# Nanobody substitutions against a Bacillaceae group-specific protein

Target, a group-specific protein from Bacillaceae: MKKFTQLALTGAIVLGGLGMGAVADLPMVPGGQIQKAAAASAYGVSVNTTKANWTNSEGVHVMFKNDNSYEVKLVGQLQYLENGSWVNKGQSYEPYALPKEYFGYSLNPIGTDGTYRYRTAVYKVDSRAETFQGYVYTSNFYVK

Starting nanobody (VHH): EVQLVESGGGLVQAGGSLRLSCVASGINIENSTHAWYRQPPGNERDWVATIYADVTNYADSVKGRFTVSRDNAKNTLYLQMNSLEPEDTATYYCWDHLNRIWGQGTLVTVSS

Computed backbone of the complex, before any changes:
């Protein structure tokens, strides 16, 4: 697959309009502060589902935005809230995203009622390496 | 095998309208994300609009003026461009996310 190879960007690209926010159901830092409604955004990447409530027979649509001036690799993992802890629930997706790319992906129907989130590992891509930056999470979504 | 072919570019006066087409072959456009990008002369390729399922998204500079759409029967992606400004002058490219394929581009020139 051809990778869009851009000449060096001037660095005029910023994360306009994207806030750094905590996902509402992320583990809290010590102190237990409840943060405002989550913008699922970090490392120049935002991720969220297209709605919060899903039936267990429909695919879940997840939208991704790469606001960076560089390509990223995204490694997604569906997680399920079980007894107060997040556990992996089978589905993963590992796309590359061009600078400024906005795109979607449909998870297969989850089938099991519950509270979920989609964790995305962000990697910066250049000619030498794919360098891990951190995780960004969707807001919690609900399947029933 | 997989190809995207843009058309509909041309010269238009400011305030005018154009409709760009991107005909896909070798894939079904309904199942992927598609986007329009544009490259102004001497500049980098910038994102313009995305369509995925029932979701559309636009760059701030084109919101309210541009509309992306699909005709699944014709396997064709469209960009309706209204209220064109000289700053919209660029080569416009369609992009298929799943296959990571660009079209050849179609030039839009907006004159005052």
């Amino acid at each position: 697959m051809k990778k869009f190879t851009q000449l060096a960007l001037t660095g005029a690209i910023v994360l306009g309009g994207l806030g750094m926010g905590a996902v509402a159901d992320l583990p809290m830092v010590p102190g237990g502060q409840i943060q405002k409604a989550a913008a699922a955004s970090a490392y120049g990447v935002s991720v969220n589902t297209t709605k919060a409530n899903w039936t267990n027979s429909e695919g879940v649509h997840v939208m991704f935005k790469n606001d960076n001036s560089y390509e990223v690799k995204l490694v997604g993992q569906l997680q399920y809230l079980e007894n107060g802890s997040w556990v992996n629930k089978g589905q993963s997706y590992e796309p590359y995203a061009l600078p400024k790319e906005y795109f979607g992906y449909s998870l297969n129907p989850i089938g099991t009622d519950g509270t979920y989130r989609y964790r995305t590992a962000v990697y910066k891509v250049d000619s030498r390496a794919e360098t891990f930056q951190g995780y960004v999470y969707t807001s919690n979504f609900y399947v029933k | 095998e997989v190809q995207l072919v843009e058309s509909g570019g041309g010269l238009v006066q400011a305030g005018g309208s154009l409709r760009l087409s991107c005909v896909a072959s070798g894939i079904n456009i309904e199942n992927s994300t598609h986007a329009w990008y544009r490259q102004p002369p001497g500049n980098e390729r910038d994102w313009v609009a995305t369509i995925y399922a029932d979701v559309t998204n636009y760059a701030d500079s084109v919101k309210g003026r541009f509309t992306v759409s699909r005709d699944n029967a014709k396997n064709t992606l469209y960009l309706q461009m209204n209220s064109l400004e000289p700053e919209d002058t660029a080569t416009y490219y369609c992009w298929d996310h799943l296959n990571r394929i660009w079209g050849q581009g179609t030039l839009v020139t907006v004159s005052s």

The site lay on target strands carrying H61, M63, K65, Y93 and K100 through S106, along with loop residues E71, P95, Y96, L98 and P99. The nanobody met it with all three CDRs and part of its framework. Numbering is sequential along each chain and follows no antibody scheme.

All structures and binding effects here were computed, and none was measured. Each step was compared with the parent sequence, the best design up to that point.

## Step 1: H97N and N99H

In the binder's CDR3, H97 hydrogen-bonded to target Y93 and E101 and lay against E101 and F103, while N99 had no lasting contact. With both replaced, predicted affinity decreased.

The binder moved, and N97 kept the E101 bond and F103 contact but lost Y93. H99 found no steady partner. Losing the histidine ring was a plausible cause, though the two effects were not separated.

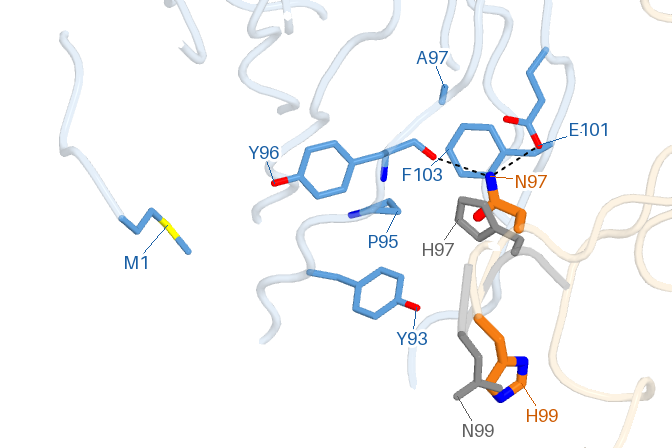
H97N and N99H near target Y93, E101 and F103, with old side chains gray, new ones orange and target residues blue. Only one of the repeated predictions is pictured each time, with dashes for its possible hydrogen bonds; the discussion ignores those that don't recur across predictions.

## Step 2: V55F

Binder V55, in CDR2, rested on target M63. Phenylalanine raised predicted affinity, and this variant became the parent sequence.

The ring lay against target T50 and H61 instead, and binder framework residue Y37 gained contact with target L98. The larger, flat side chain probably covered strand surface beyond valine's reach.

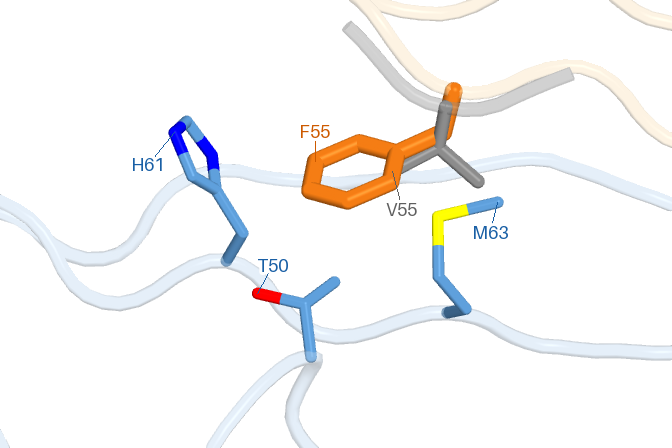
V55F with target T50, H61 and M63.

## Step 3: Y52F

Binder Y52, in CDR2, hydrogen-bonded to target H61 and the backbone of Y105 and S106, and nestled against H61, M63, G104 and Y105. Predicted affinity was lower with phenylalanine.

The ring stayed in place, but its hydrogen bonds disappeared, as did binder Y37's contact with target L98. In this binding arrangement, the hydroxyl appeared to be a useful anchor.

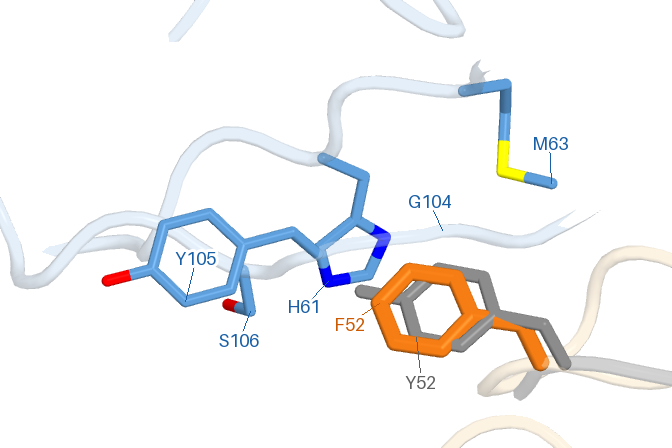
Y52F with target H61, M63, G104, Y105 and S106.

## Step 4: T50I

The binder's own T50, in CDR2, touched target Y102 and hydrogen-bonded to its backbone. Predicted affinity fell with isoleucine.

I50 still touched Y102 but had no hydroxyl for the bond, which likely explained the cost. Binder Y37 and W47 also lost contact with target L98 and K100, respectively.

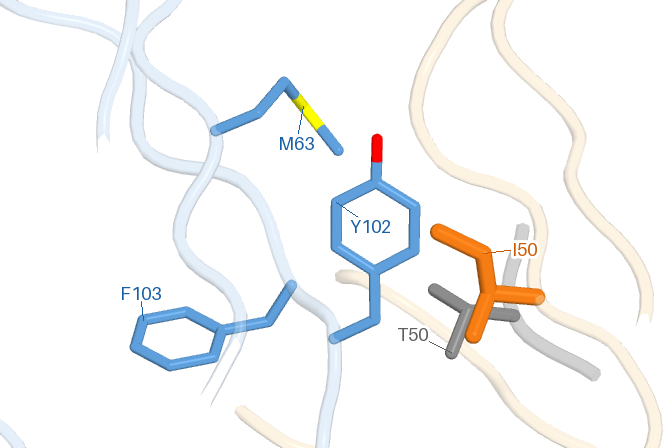
T50I with target M63, Y102 and F103.

## Step 5: F55L and R100Q

Binder F55 covered target T50 and H61. R100, in CDR3, formed a salt bridge with target E71, leaned on Y96 and hydrogen-bonded to its backbone. The pair of substitutions decreased predicted affinity sharply.

The nanobody bound in another orientation, with L55 on target Y102 and Q100 only grazing P95 and Y96. Losing the ring, the charge or both could have been responsible.

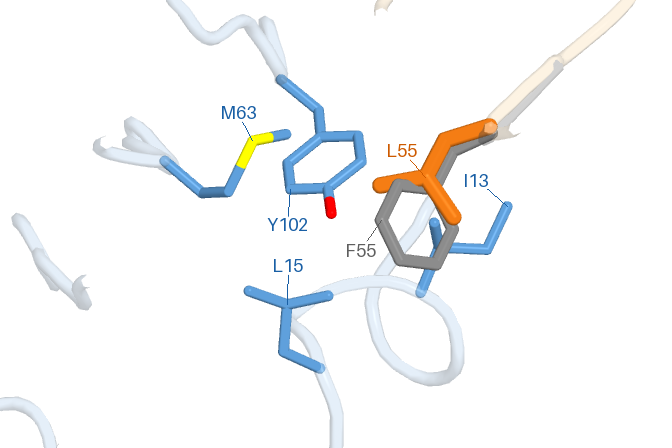
F55L with target M63 and Y102, the old binder overlaid on the new pose.

## Step 6: F55Y

Tyrosine added a hydroxyl to the binder ring lying on target T50 and H61. Predicted affinity was essentially unchanged, and F55 stayed.

Y55 kept both contacts and hydrogen-bonded to target T50. That bond may only have repaid the cost of taking the hydroxyl out of water.

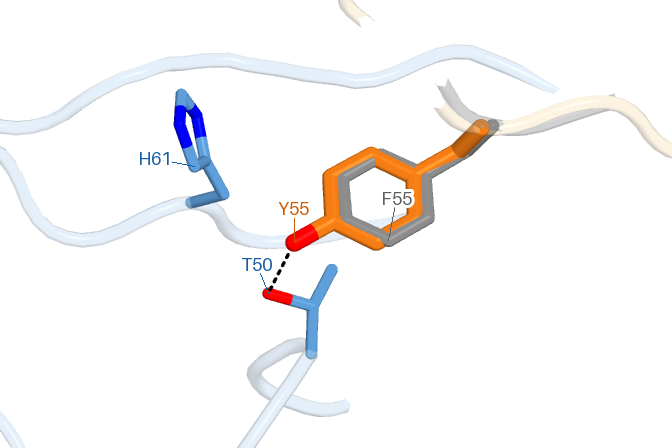
F55Y with target T50 and H61.

## Step 7: Y52F and F55M

This step changed two CDR2 aromatics: Y52, bonded to target H61, Y105 and S106, and F55, resting on target T50 and H61. Predicted affinity decreased.

F52 again made no hydrogen bonds, while M55 touched target T50 and M63 but not H61. Since Y52F alone had been unfavorable, methionine's share was unclear.

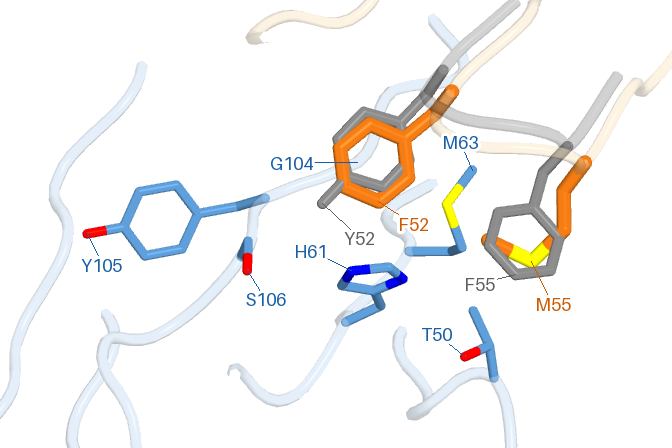
Y52F and F55M with target T50, H61, M63, Y105 and S106.

## Step 8: N57I

In the parent sequence, CDR2 residue N57 touched target Y102 and hydrogen-bonded to it. Isoleucine left predicted affinity about level and was not kept.

I57 retained the contact without the bond, and binder W47 lost touch with target K65. Either the bond contributed little or nonpolar contact made up for it.

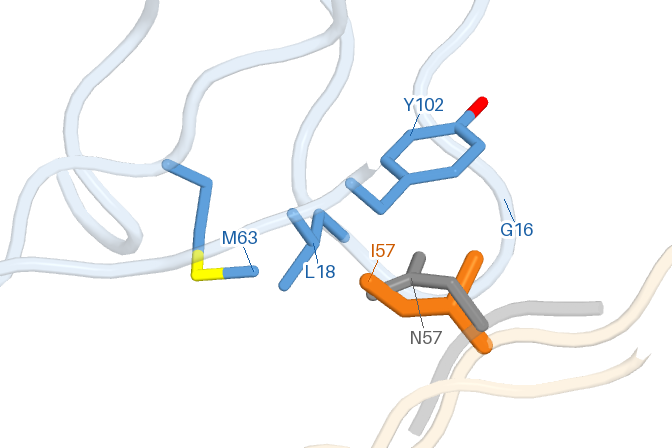
N57I with target M63 and Y102.

## Step 9: R100M

Binder R100 paired with target E71 and held Y96 through both side-chain contact and a backbone hydrogen bond. With methionine, predicted affinity was lower.

M100 still lay on Y96 but made neither polar interaction. A long side chain was apparently insufficient without arginine's charged tip.

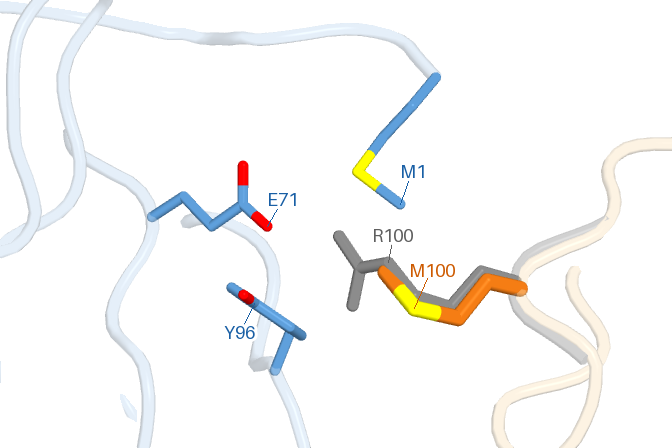
R100M with target E71 and Y96, the old binder overlaid on the new pose.

## Step 10: T33I and N57Y

Binder T33, in CDR1, touched target F103 and hydrogen-bonded to the G104 backbone, while N57 bonded to target Y102. Predicted affinity fell steeply when both were replaced.

I33 kept only the F103 contact. Y57 bonded to target H61 and touched M63, Y102 and F103. Elsewhere, binder Y52 lost its bond to target Y105, H97 its bond to Y93, and W95 its close packing against E101. The added bulk may have unsettled these neighbors, but neither substitution was tested alone.

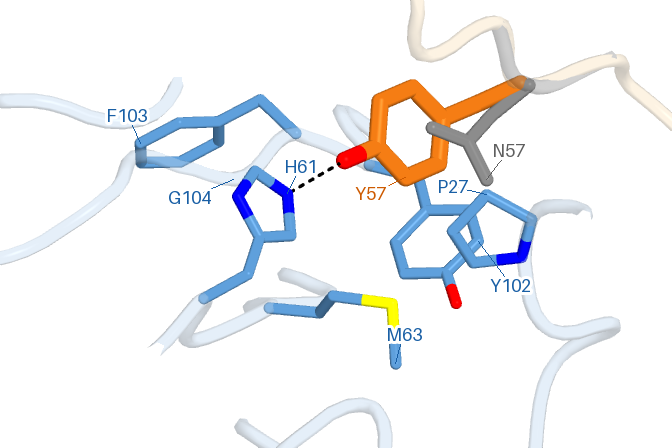
N57Y with target H61, M63, Y102 and F103, the old binder overlaid on the new pose.

## Step 11: T33R and Y52F

Both binder residues gripped the same target strand, T33 at F103 and G104, and Y52 at G104 through S106, with Y52 also reaching H61 and M63. Predicted affinity rose, and both substitutions entered the parent sequence.

The binder settled into a shifted position. R33 formed a salt bridge with target E101, bonded to the Y96 backbone and touched F103, while F52 only brushed the target. Binder T50 traded target Y102 for a hydrogen bond to E101, W47 traded K65 for E101, and Y37 bonded to the P99 backbone.

Because Y52F alone had lowered predicted affinity, R33 probably drove the gain, perhaps by making the Y52 anchor dispensable. T33R was never tested separately.

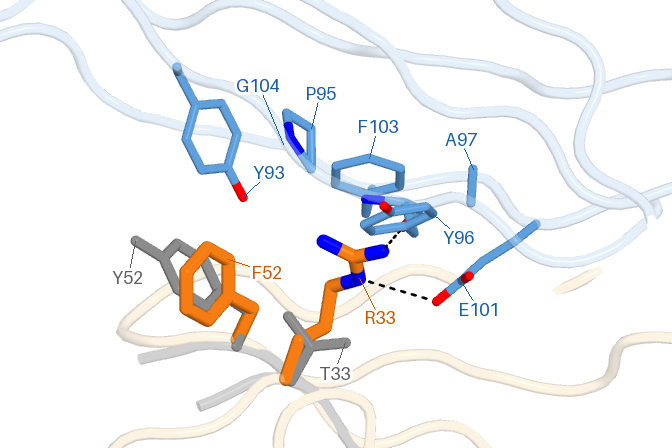
T33R and Y52F with target Y96, E101, F103 and G104, the old binder overlaid on the new pose.

## Step 12: A53Q and H97N

Binder A53, in CDR2, had no stable target contact, and H97 now lay against target E101 and hydrogen-bonded to it. Predicted affinity was much lower for the double variant.

Q53 found no partner, and N97 left E101 for the target's Y96 backbone. Binder T50 lost its packing against E101, and F55 lost the contacts it had by then with M63 and S106. A weakened hold on E101 was the likelier cause.

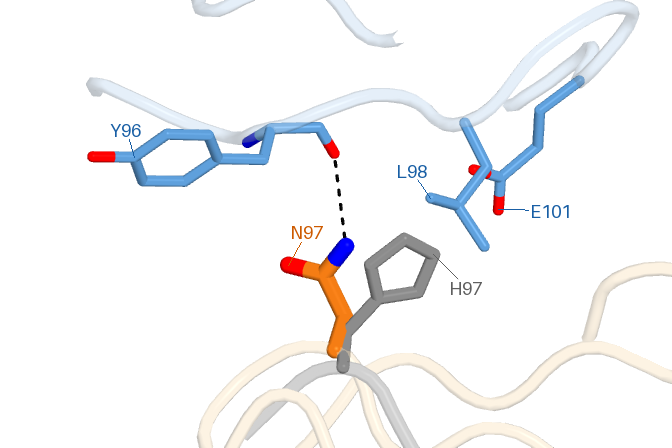
H97N with target Y96, L98 and E101.

## Step 13: D54R and H97N

Here the replacement of H97, a partner of target E101, came with a charge reversal at binder D54, a CDR2 residue without steady contacts. Predicted affinity decreased.

R54 did not engage the target, and N97 again turned to the Y96 backbone. Binder T50 lost packing against target E101, and F55 against S106. The contacts did not explain why the fall was smaller than in step 12.

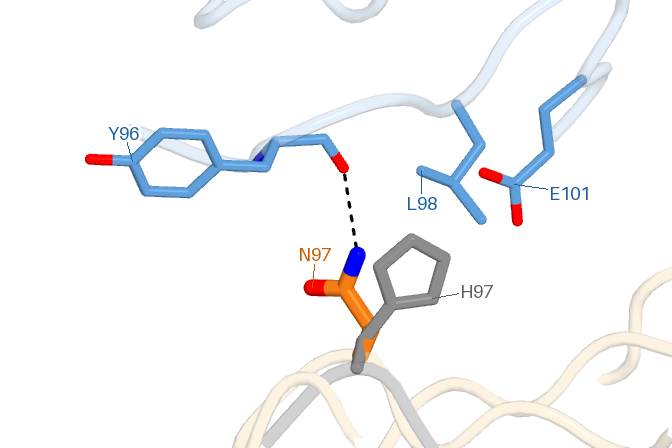
H97N with target Y96, L98 and E101.

## Step 14: R100G

Binder R100 still formed its salt bridge with target E71. Glycine produced a large fall in predicted affinity.

The complex could not be modelled reliably, so no new contacts could be assigned. Removing the charge was a likely cause, possibly compounded by a more flexible CDR3.

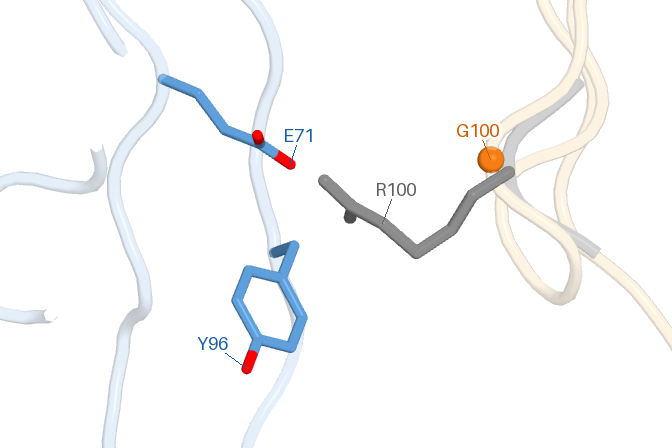
R100G with target E71 and Y96, the variant overlaid on the earlier design's pose.

## Step 15: H97N

Binder H97, lying against target E101 and bonded to it, was now replaced alone. Predicted affinity fell markedly.

N97 bonded to the target's Y96 backbone, and binder T50 lost packing against E101. This substitution was therefore enough for a large loss, suggesting that asparagine could not match histidine's combination of ring surface and hydrogen bonding.

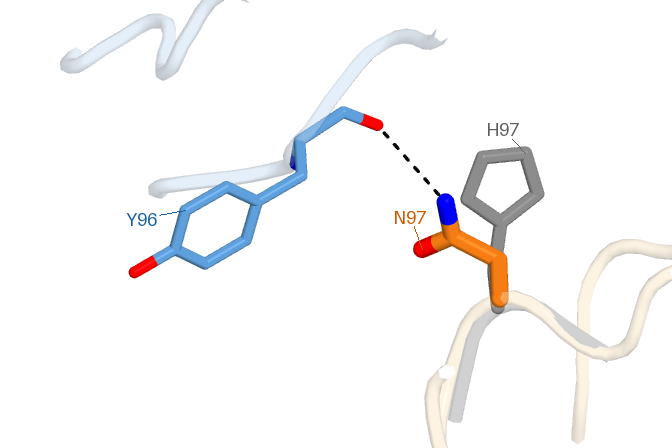
H97N with target Y96, the old binder overlaid on the new pose.

## The resulting design

The best design came from step 11 and carried T33R, Y52F and V55F. Its predicted affinity was far higher than that of the starting nanobody, and its interface was modelled with confidence.

Final sequence: EVQLVESGGGLVQAGGSLRLSCVASGINIENSRHAWYRQPPGNERDWVATIFADFTNYADSVKGRFTVSRDNAKNTLYLQMNSLEPEDTATYYCWDHLNRIWGQGTLVTVSS

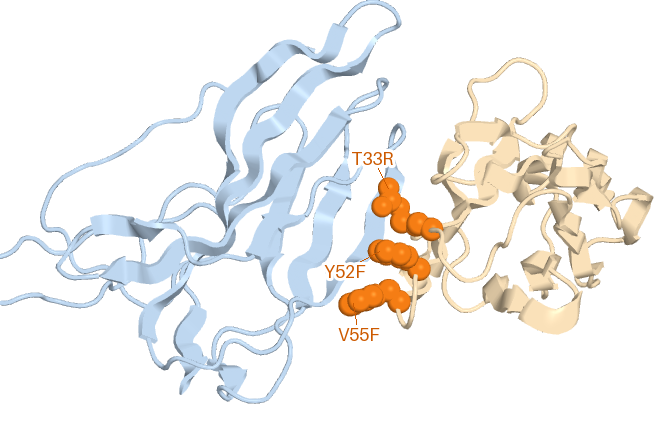
The final complex, with the target pale blue, the binder pale orange and side chains that differ from the start as orange spheres.

## What the predictions favored

The predictions favored surrounding target E101 with polar partners: arginine at binder position 33, threonine at 50 and histidine at 97. They also favored arginine at 100, paired with target E71.

Position 55 suited an aromatic ring, with F55 finally covering target H61, M63 and G104 through S106. Tyrosine did as well there in the earlier arrangement. Binder Y37, W95 and W102 clustered on target L98, and W47 lay along K100 through Y102, though none of these was varied. Position 57 tolerated asparagine or isoleucine when tested.

The predictions argued against asparagine at 97, uncharged replacements at 100, isoleucine at 50 and the T33I and N57Y pair. Removing the hydroxyl of binder Y52 was favorable only in company with R33, so a hydrogen bond's value seemed to depend on how the whole nanobody sat on the target.